Biochemist: The target is a major intrinsic protein from a viral metagenome, and its helices present mostly hydrocarbon, with scattered polar groups. How does a small binder cover such a surface without stranding its own polar atoms away from water?

The target sequence: MDGQITLPMKLGVEFVGTIFFLSVIVSTGNWAAIGGALALCAFLGGGISGGHFNPAVTFMFYMKDTIPLTDAGLYVVAQLAGAAVALAAYQNLVVKRIANSR

The starting minibinder: MSEEKELTKKEFELLKKNFKKMFKLAVEFIIFAIKNGDDNAPALKMVSKIVNKASAIAFEFKGEDALSEEYLEKQDKVLDEFIEDLKEAR

Structural biologist: It lays three helices against the target and a loop beside the target's N-terminus. All structures and outcomes here are computed, with no experimental confirmation.

Biochemist: Is F29→D, in the binder's first helix, predicted to bind less well than the starting design?

Structural biologist: Yes, less well. The phenylalanine rests against target F20, V24 and A33, whereas the aspartate variant cannot be placed reliably. A short, charged side chain probably suits that oily patch poorly. The start remains our working design.

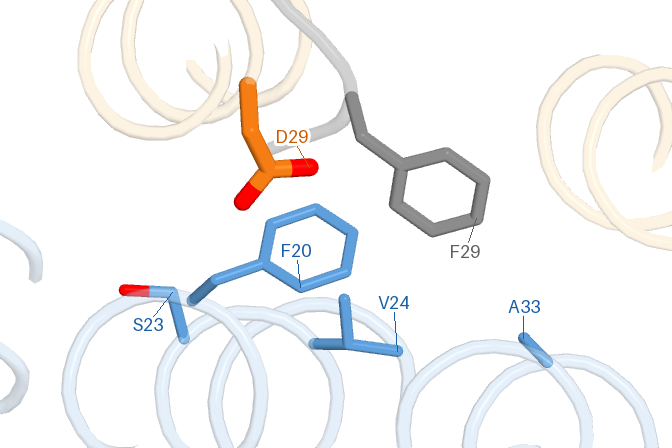
F29→D beside target F20, S23, V24 and A33, with the old side chain gray, the new one orange and target residues blue. Here and below, any dashes link polar atoms that lie close in one sampled model; the text follows the consensus of the predictions, so the two can differ.

Biochemist: In deciding what to keep, should we expect weaker binding from L15→E, in the same helix?

Structural biologist: Yes, weaker. The leucine lies against target M9 and I48, and with glutamate no dependable binding arrangement emerges. Neither neighbor can compensate a carboxylate for lost water, which may be why. We keep leucine.

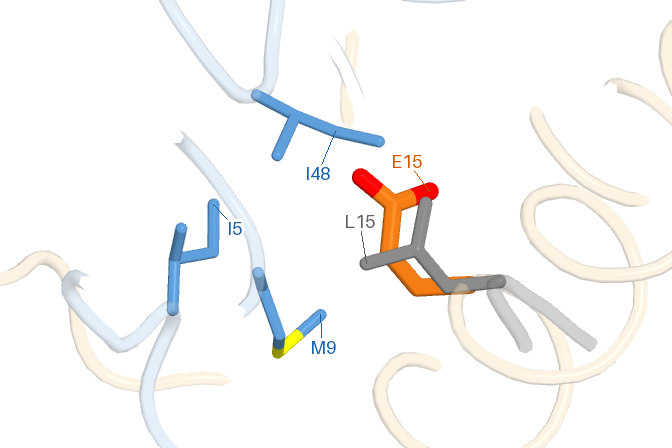
L15→E with target I5, M9 and I48.

Biochemist: Imagine F23→Y + Y71→I, in the first and third helices. How would predicted affinity compare?

Structural biologist: It is lower. Binder F23 contacts target V16, while binder Y71 only grazes target F43. The variant's placement is uncertain, and either mutation could be responsible, so neither stays.

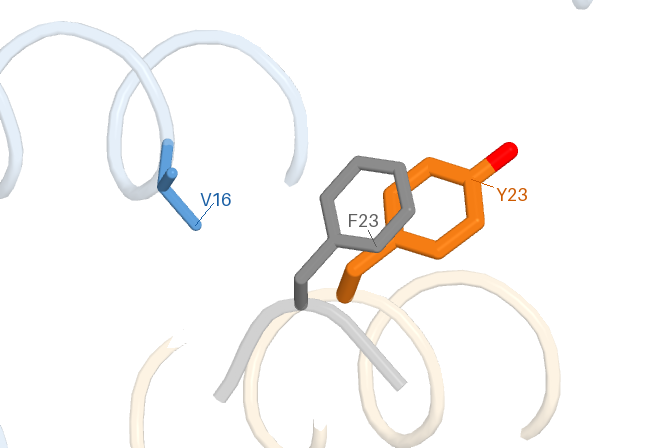
F23→Y with target V16.

Biochemist: Does F29→Y bind less well in the prediction?

Structural biologist: No, it binds better and becomes the working design. The ring still meets target F20 and V24, trades A33 for S23, and now hydrogen-bonds to target S27. Tyrosine seems suited to a boundary between greasy and polar surface. The binder also shifts, with its N40 switching its hydrogen bond from target N30 to the T28 backbone, so the hydroxyl's bond may not be the whole explanation.

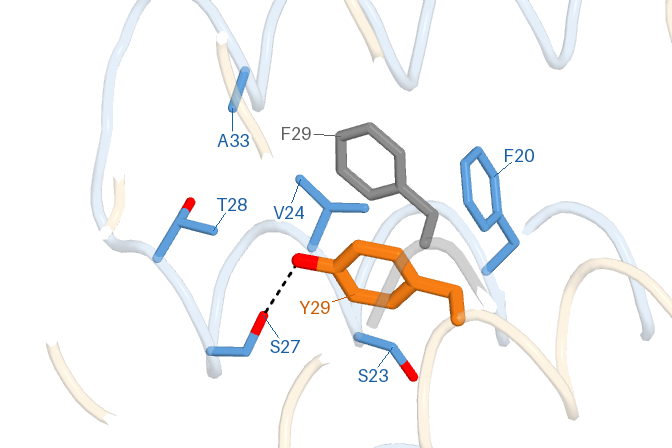
F29→Y with target F20, S23, V24 and S27.

Biochemist: Should we expect L7→S, in the binder's opening loop, to bind worse than the working design?

Structural biologist: Yes, worse, so leucine stays. It nestles against target G3, and their backbones share a hydrogen bond. Serine holds no lasting contact, and binder L15 loses target M9. Serine has the same backbone groups, so the leucine side chain probably helps position them.

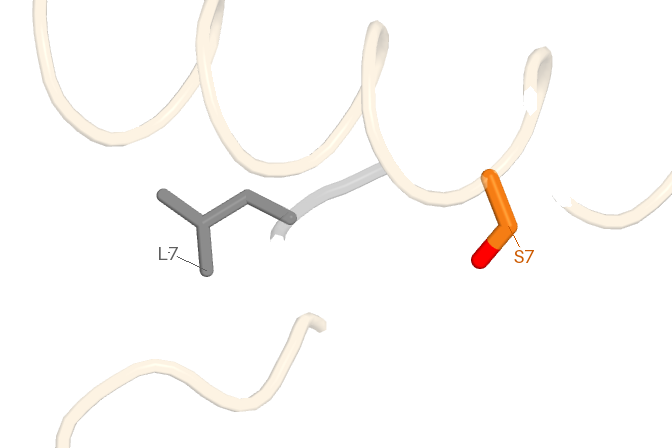
L7→S, with the old binder overlaid on the new pose and no target residue near enough to draw.

Biochemist: Suppose the only mutation is I50→H, in the second helix. What happens to computed affinity?

Structural biologist: It rises, and we carry histidine forward. Both side chains lean on target L40, and binder V47 adds contact with target A33. The contacts do not really explain the gain.

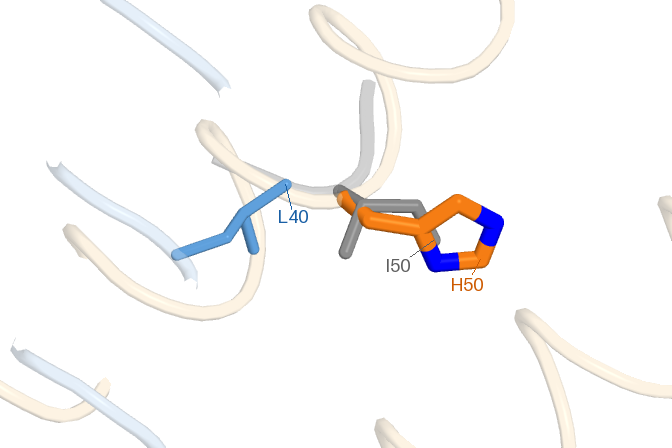
I50→H with target L40.

Biochemist: Is D65→E, in the loop before the third helix, predicted to bind less well?

Structural biologist: No, about as well. Both acids touch target G47, and the longer glutamate also hydrogen-bonds to its backbone. That bond may merely replace one with water. The working design keeps aspartate.

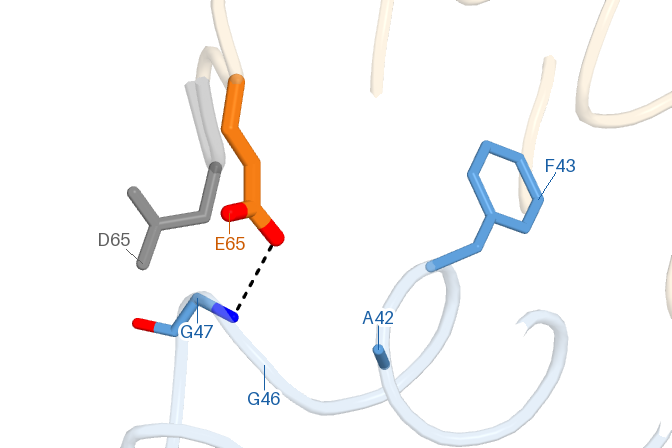
D65→E with target F43, G46 and G47.

Biochemist: Before choosing whether to keep Y29→E, should we expect it to bind worse?

Structural biologist: Yes, far worse, so tyrosine stays. Glutamate still reaches target F20 and V24 but loses S23 and the hydrogen bond to S27. Binder F82 also loses target F20 and L40. As with aspartate, charge against this hydrophobic patch is the likely cost.

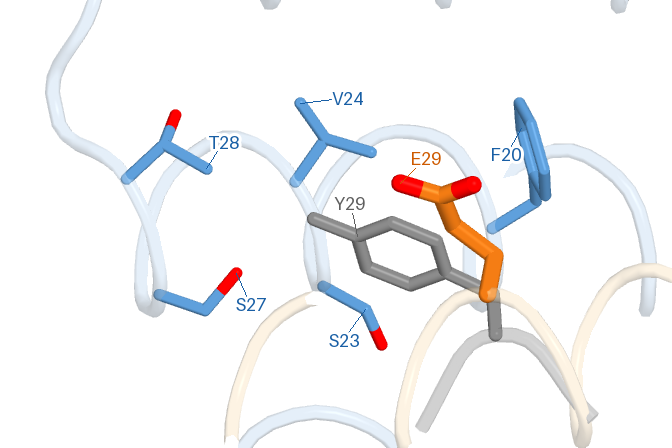
Y29→E with target F20, S23, V24 and S27.

Biochemist: Picture F12→W + F19→I, both in the first helix. Where does predicted affinity go?

Structural biologist: Up, and both join the working design. Tryptophan retains target G3 and M9 and adds Q4. At binder position 19, isoleucine keeps target V13, gives up G12, and gains M9 and I48. A broader ring and a smaller, branched side chain may fit better around target M9, but I cannot divide the credit.

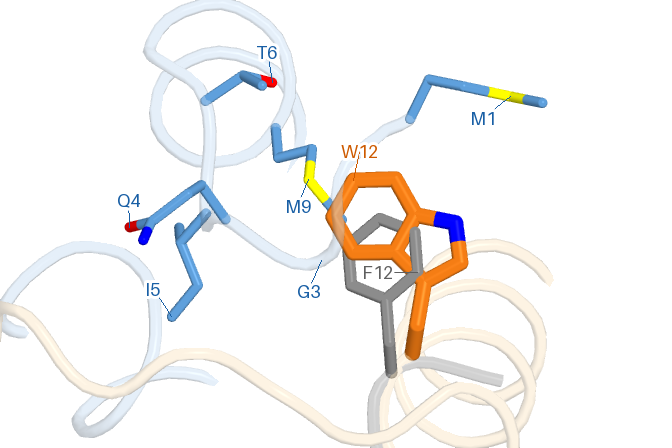
F12→W with target M1, G3, Q4 and M9.

Biochemist: Does W12→D + F23→M + G37→Q bind less well in the model?

Structural biologist: No, just as well, and the working design stands. Aspartate keeps target G3 but loses Q4 and M9. Methionine preserves the phenylalanine's contacts with target F15 and V16. Glutamine, in the loop after the first helix, settles against target R97, which glycine hardly reaches. Losses and gains may cancel, or the tryptophan may be dispensable.

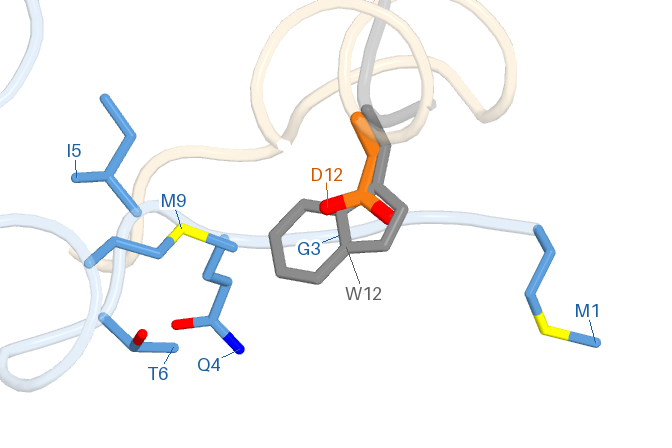
W12→D with target M1, G3, Q4 and M9.

Biochemist: Should N40→A, in the second helix, be expected to bind worse?

Structural biologist: Yes, far worse, and we retain asparagine. It touches target T28 and hydrogen-bonds to its backbone, which an alanine side chain cannot do. Alanine meets target W31 instead, the binder shifts, and its L15 and I19 both lose target M9. The penalty may reflect that wider rearrangement.

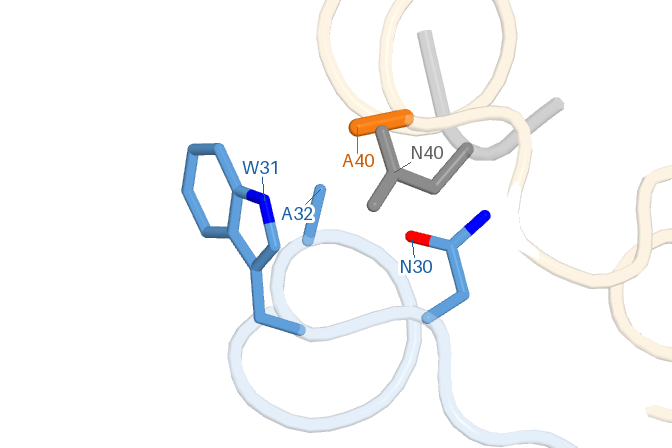
N40→A, with the old binder overlaid on the new pose, beside target N30, W31 and A32.

Biochemist: Imagine K5→Q + M22→Y + G37→Y. How does modelled affinity compare?

Structural biologist: It is lower, so none is kept. Binder position 5, in the opening loop, only skims the target either way. In the first helix, Y22 adds target G17 and C41 to methionine's V16 and L44, while binder Y37 reaches target V94, R97 and I98. However, binder L25 loses target F20, and binder I34 loses its backbone hydrogen bond to target R97. The added bulk may disturb existing contacts, though no single culprit is isolated.

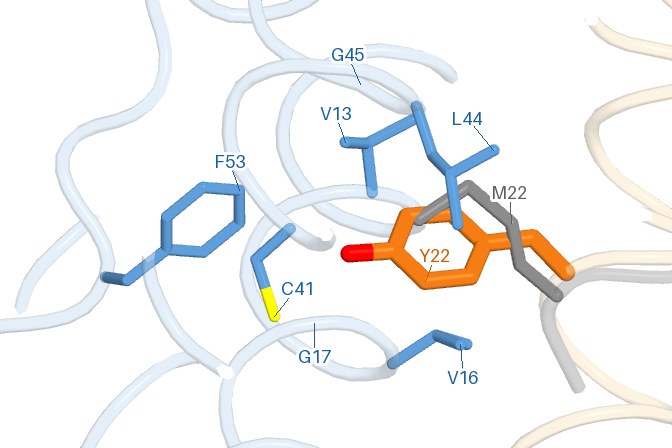
M22→Y with target V16, G17, C41 and L44.

Biochemist: Is K5→R + I34→V + Q75→K predicted to bind less well?

Structural biologist: No, better, and all three enter the working design. Arginine scarcely touches target G3. Valine, late in the first helix, retains target Y90, L93 and R97, including the backbone hydrogen bond, and adds V94. Lysine, in the third helix, contacts target F43 and bonds to its backbone, as glutamine does. A snugger fit for valine is plausible, but the mutations come together.

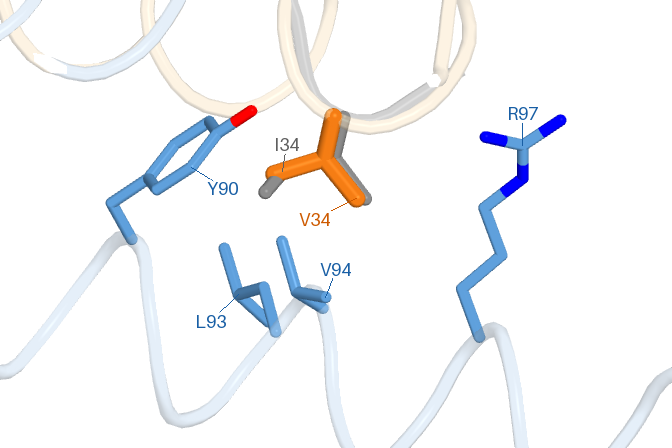
I34→V with target Y90, L93, V94 and R97.

Biochemist: For deciding what stays, should we expect Y29→F to bind worse?

Structural biologist: Yes, worse, so we keep tyrosine. Phenylalanine holds target F20 and V24 and touches T28, but loses S23 and the hydrogen bond to S27. Since the mutation removes only the hydroxyl, it supports a real role for that group.

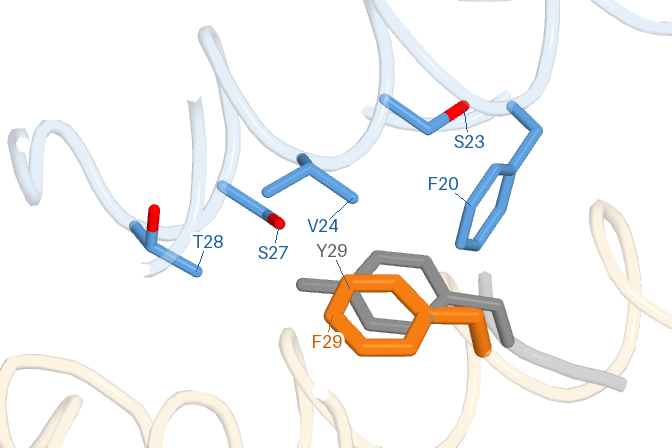
Y29→F with target F20, S23, V24, S27 and T28.

Biochemist: Take a version with A26→L + A33→G + L67→I. What is its predicted affinity?

Structural biologist: Lower than the working design's, so we drop it. In the first helix, L26 adds target V16 to alanine's I19 and F20, while position 33 remains peripheral. Binder I67, in a loop, keeps target G47 but loses I5. Binder L25 also loses target F20, and binder Y29 loses S23. Leucine may crowd its neighbors, or glycine may loosen the helix; this round cannot separate them.

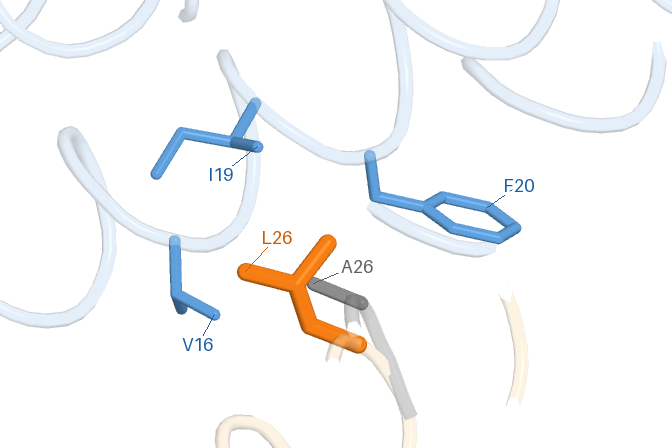
A26→L with target V16, I19 and F20.

Biochemist: On the present working design, is N40→A predicted to bind less well?

Structural biologist: No, about as well, though asparagine stays. Alanine loses the backbone hydrogen bond but this time remains against target T28. The working design has since acquired R5, V34 and K75, which may help hold the binder in place. That bond's importance evidently depends on context.

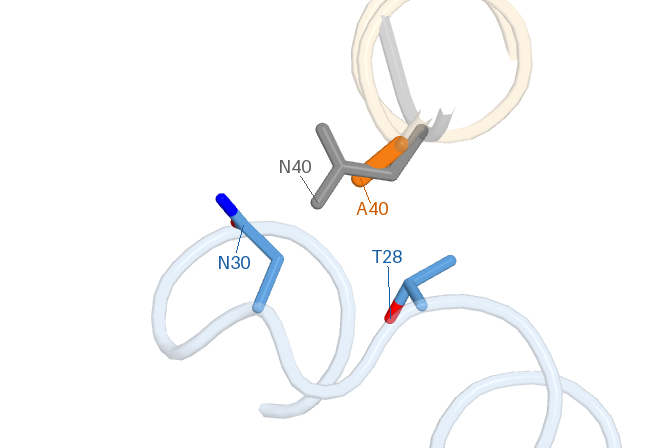
N40→A with target T28 and N30.

Biochemist: Should we expect worse binding from L15→S + Y29→F + L79→F?

Structural biologist: Yes, far worse, and none is carried forward. Serine keeps target I48 but loses I5. Binder F29 again lacks target S23 and the bond to S27. In the third helix, F79 meets target L44 just as leucine does. Y29→F alone is unfavorable, and lost hydrophobic cover at binder position 15 plausibly adds to that.

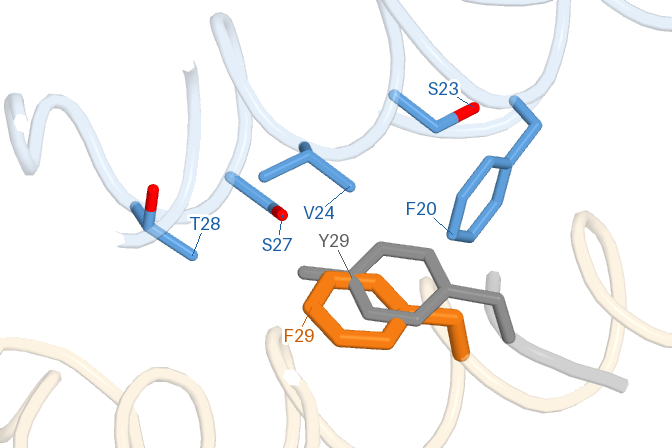
Y29→F with target F20, S23, V24 and S27.

Biochemist: Imagine only V51→A, in the second helix. How does computed affinity compare?

Structural biologist: It is roughly unchanged, and valine stays. Both residues touch target G36 and L40, so a methyl group appears sufficient there.

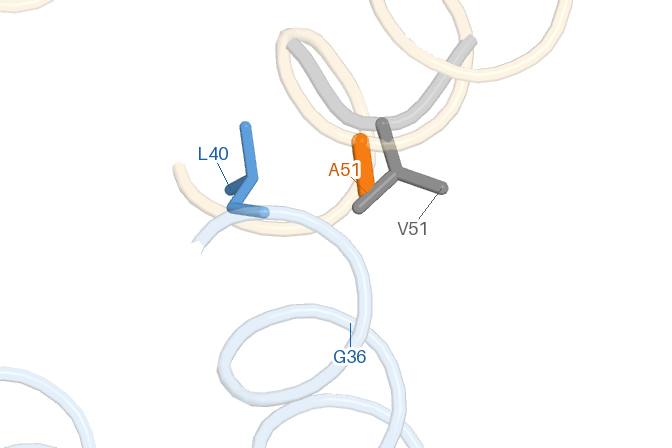
V51→A with target G36 and L40.

Biochemist: Which design is best overall?

Structural biologist: The one carrying K5→R + F12→W + F19→I + F29→Y + I34→V + I50→H + Q75→K. It is predicted to bind far better than the start, with a confidently modelled interface.

Its sequence: MSEERELTKKEWELLKKNIKKMFKLAVEYIIFAVKNGDDNAPALKMVSKHVNKASAIAFEFKGEDALSEEYLEKKDKVLDEFIEDLKEAR

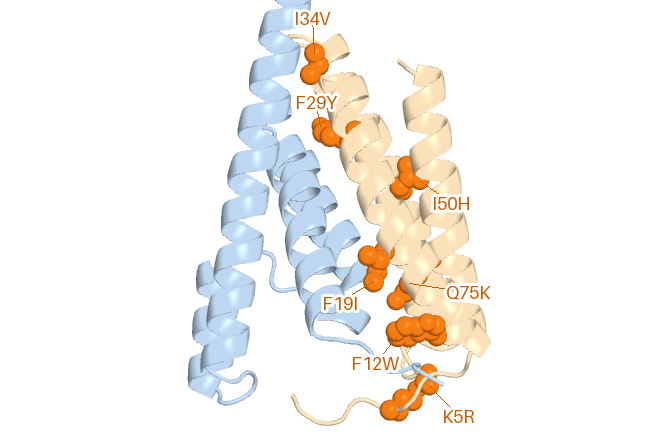
The final complex, with the target pale blue, the binder pale orange and side chains that differ from the start as orange spheres.

Biochemist: What does this target want from a binder?

Structural biologist: The predictions favor a hydrophobic face with a few well-placed hydrogen bonds. The clearest preference is tyrosine at binder position 29, its ring on target F20 and V24 and its hydroxyl at S27. They also favor leucine at binder 7, beside target G3, and at binder 15, against target I5 and I48.

Histidine is preferred to isoleucine at binder 50, for unclear reasons. Binder W12 with I19, around target M9, and binder V34, beside target Y90 and L93, are favored only as parts of combinations. Asparagine at binder 40 is the safer choice near target T28, while positions 51 and 65 tolerate the conservative swaps tried.

The predictions argue against acids at binder 15 and 29 and serine at 7, and more tentatively against added bulk at 22 and 26. An extra contact is no guarantee of gain, especially when established ones are lost.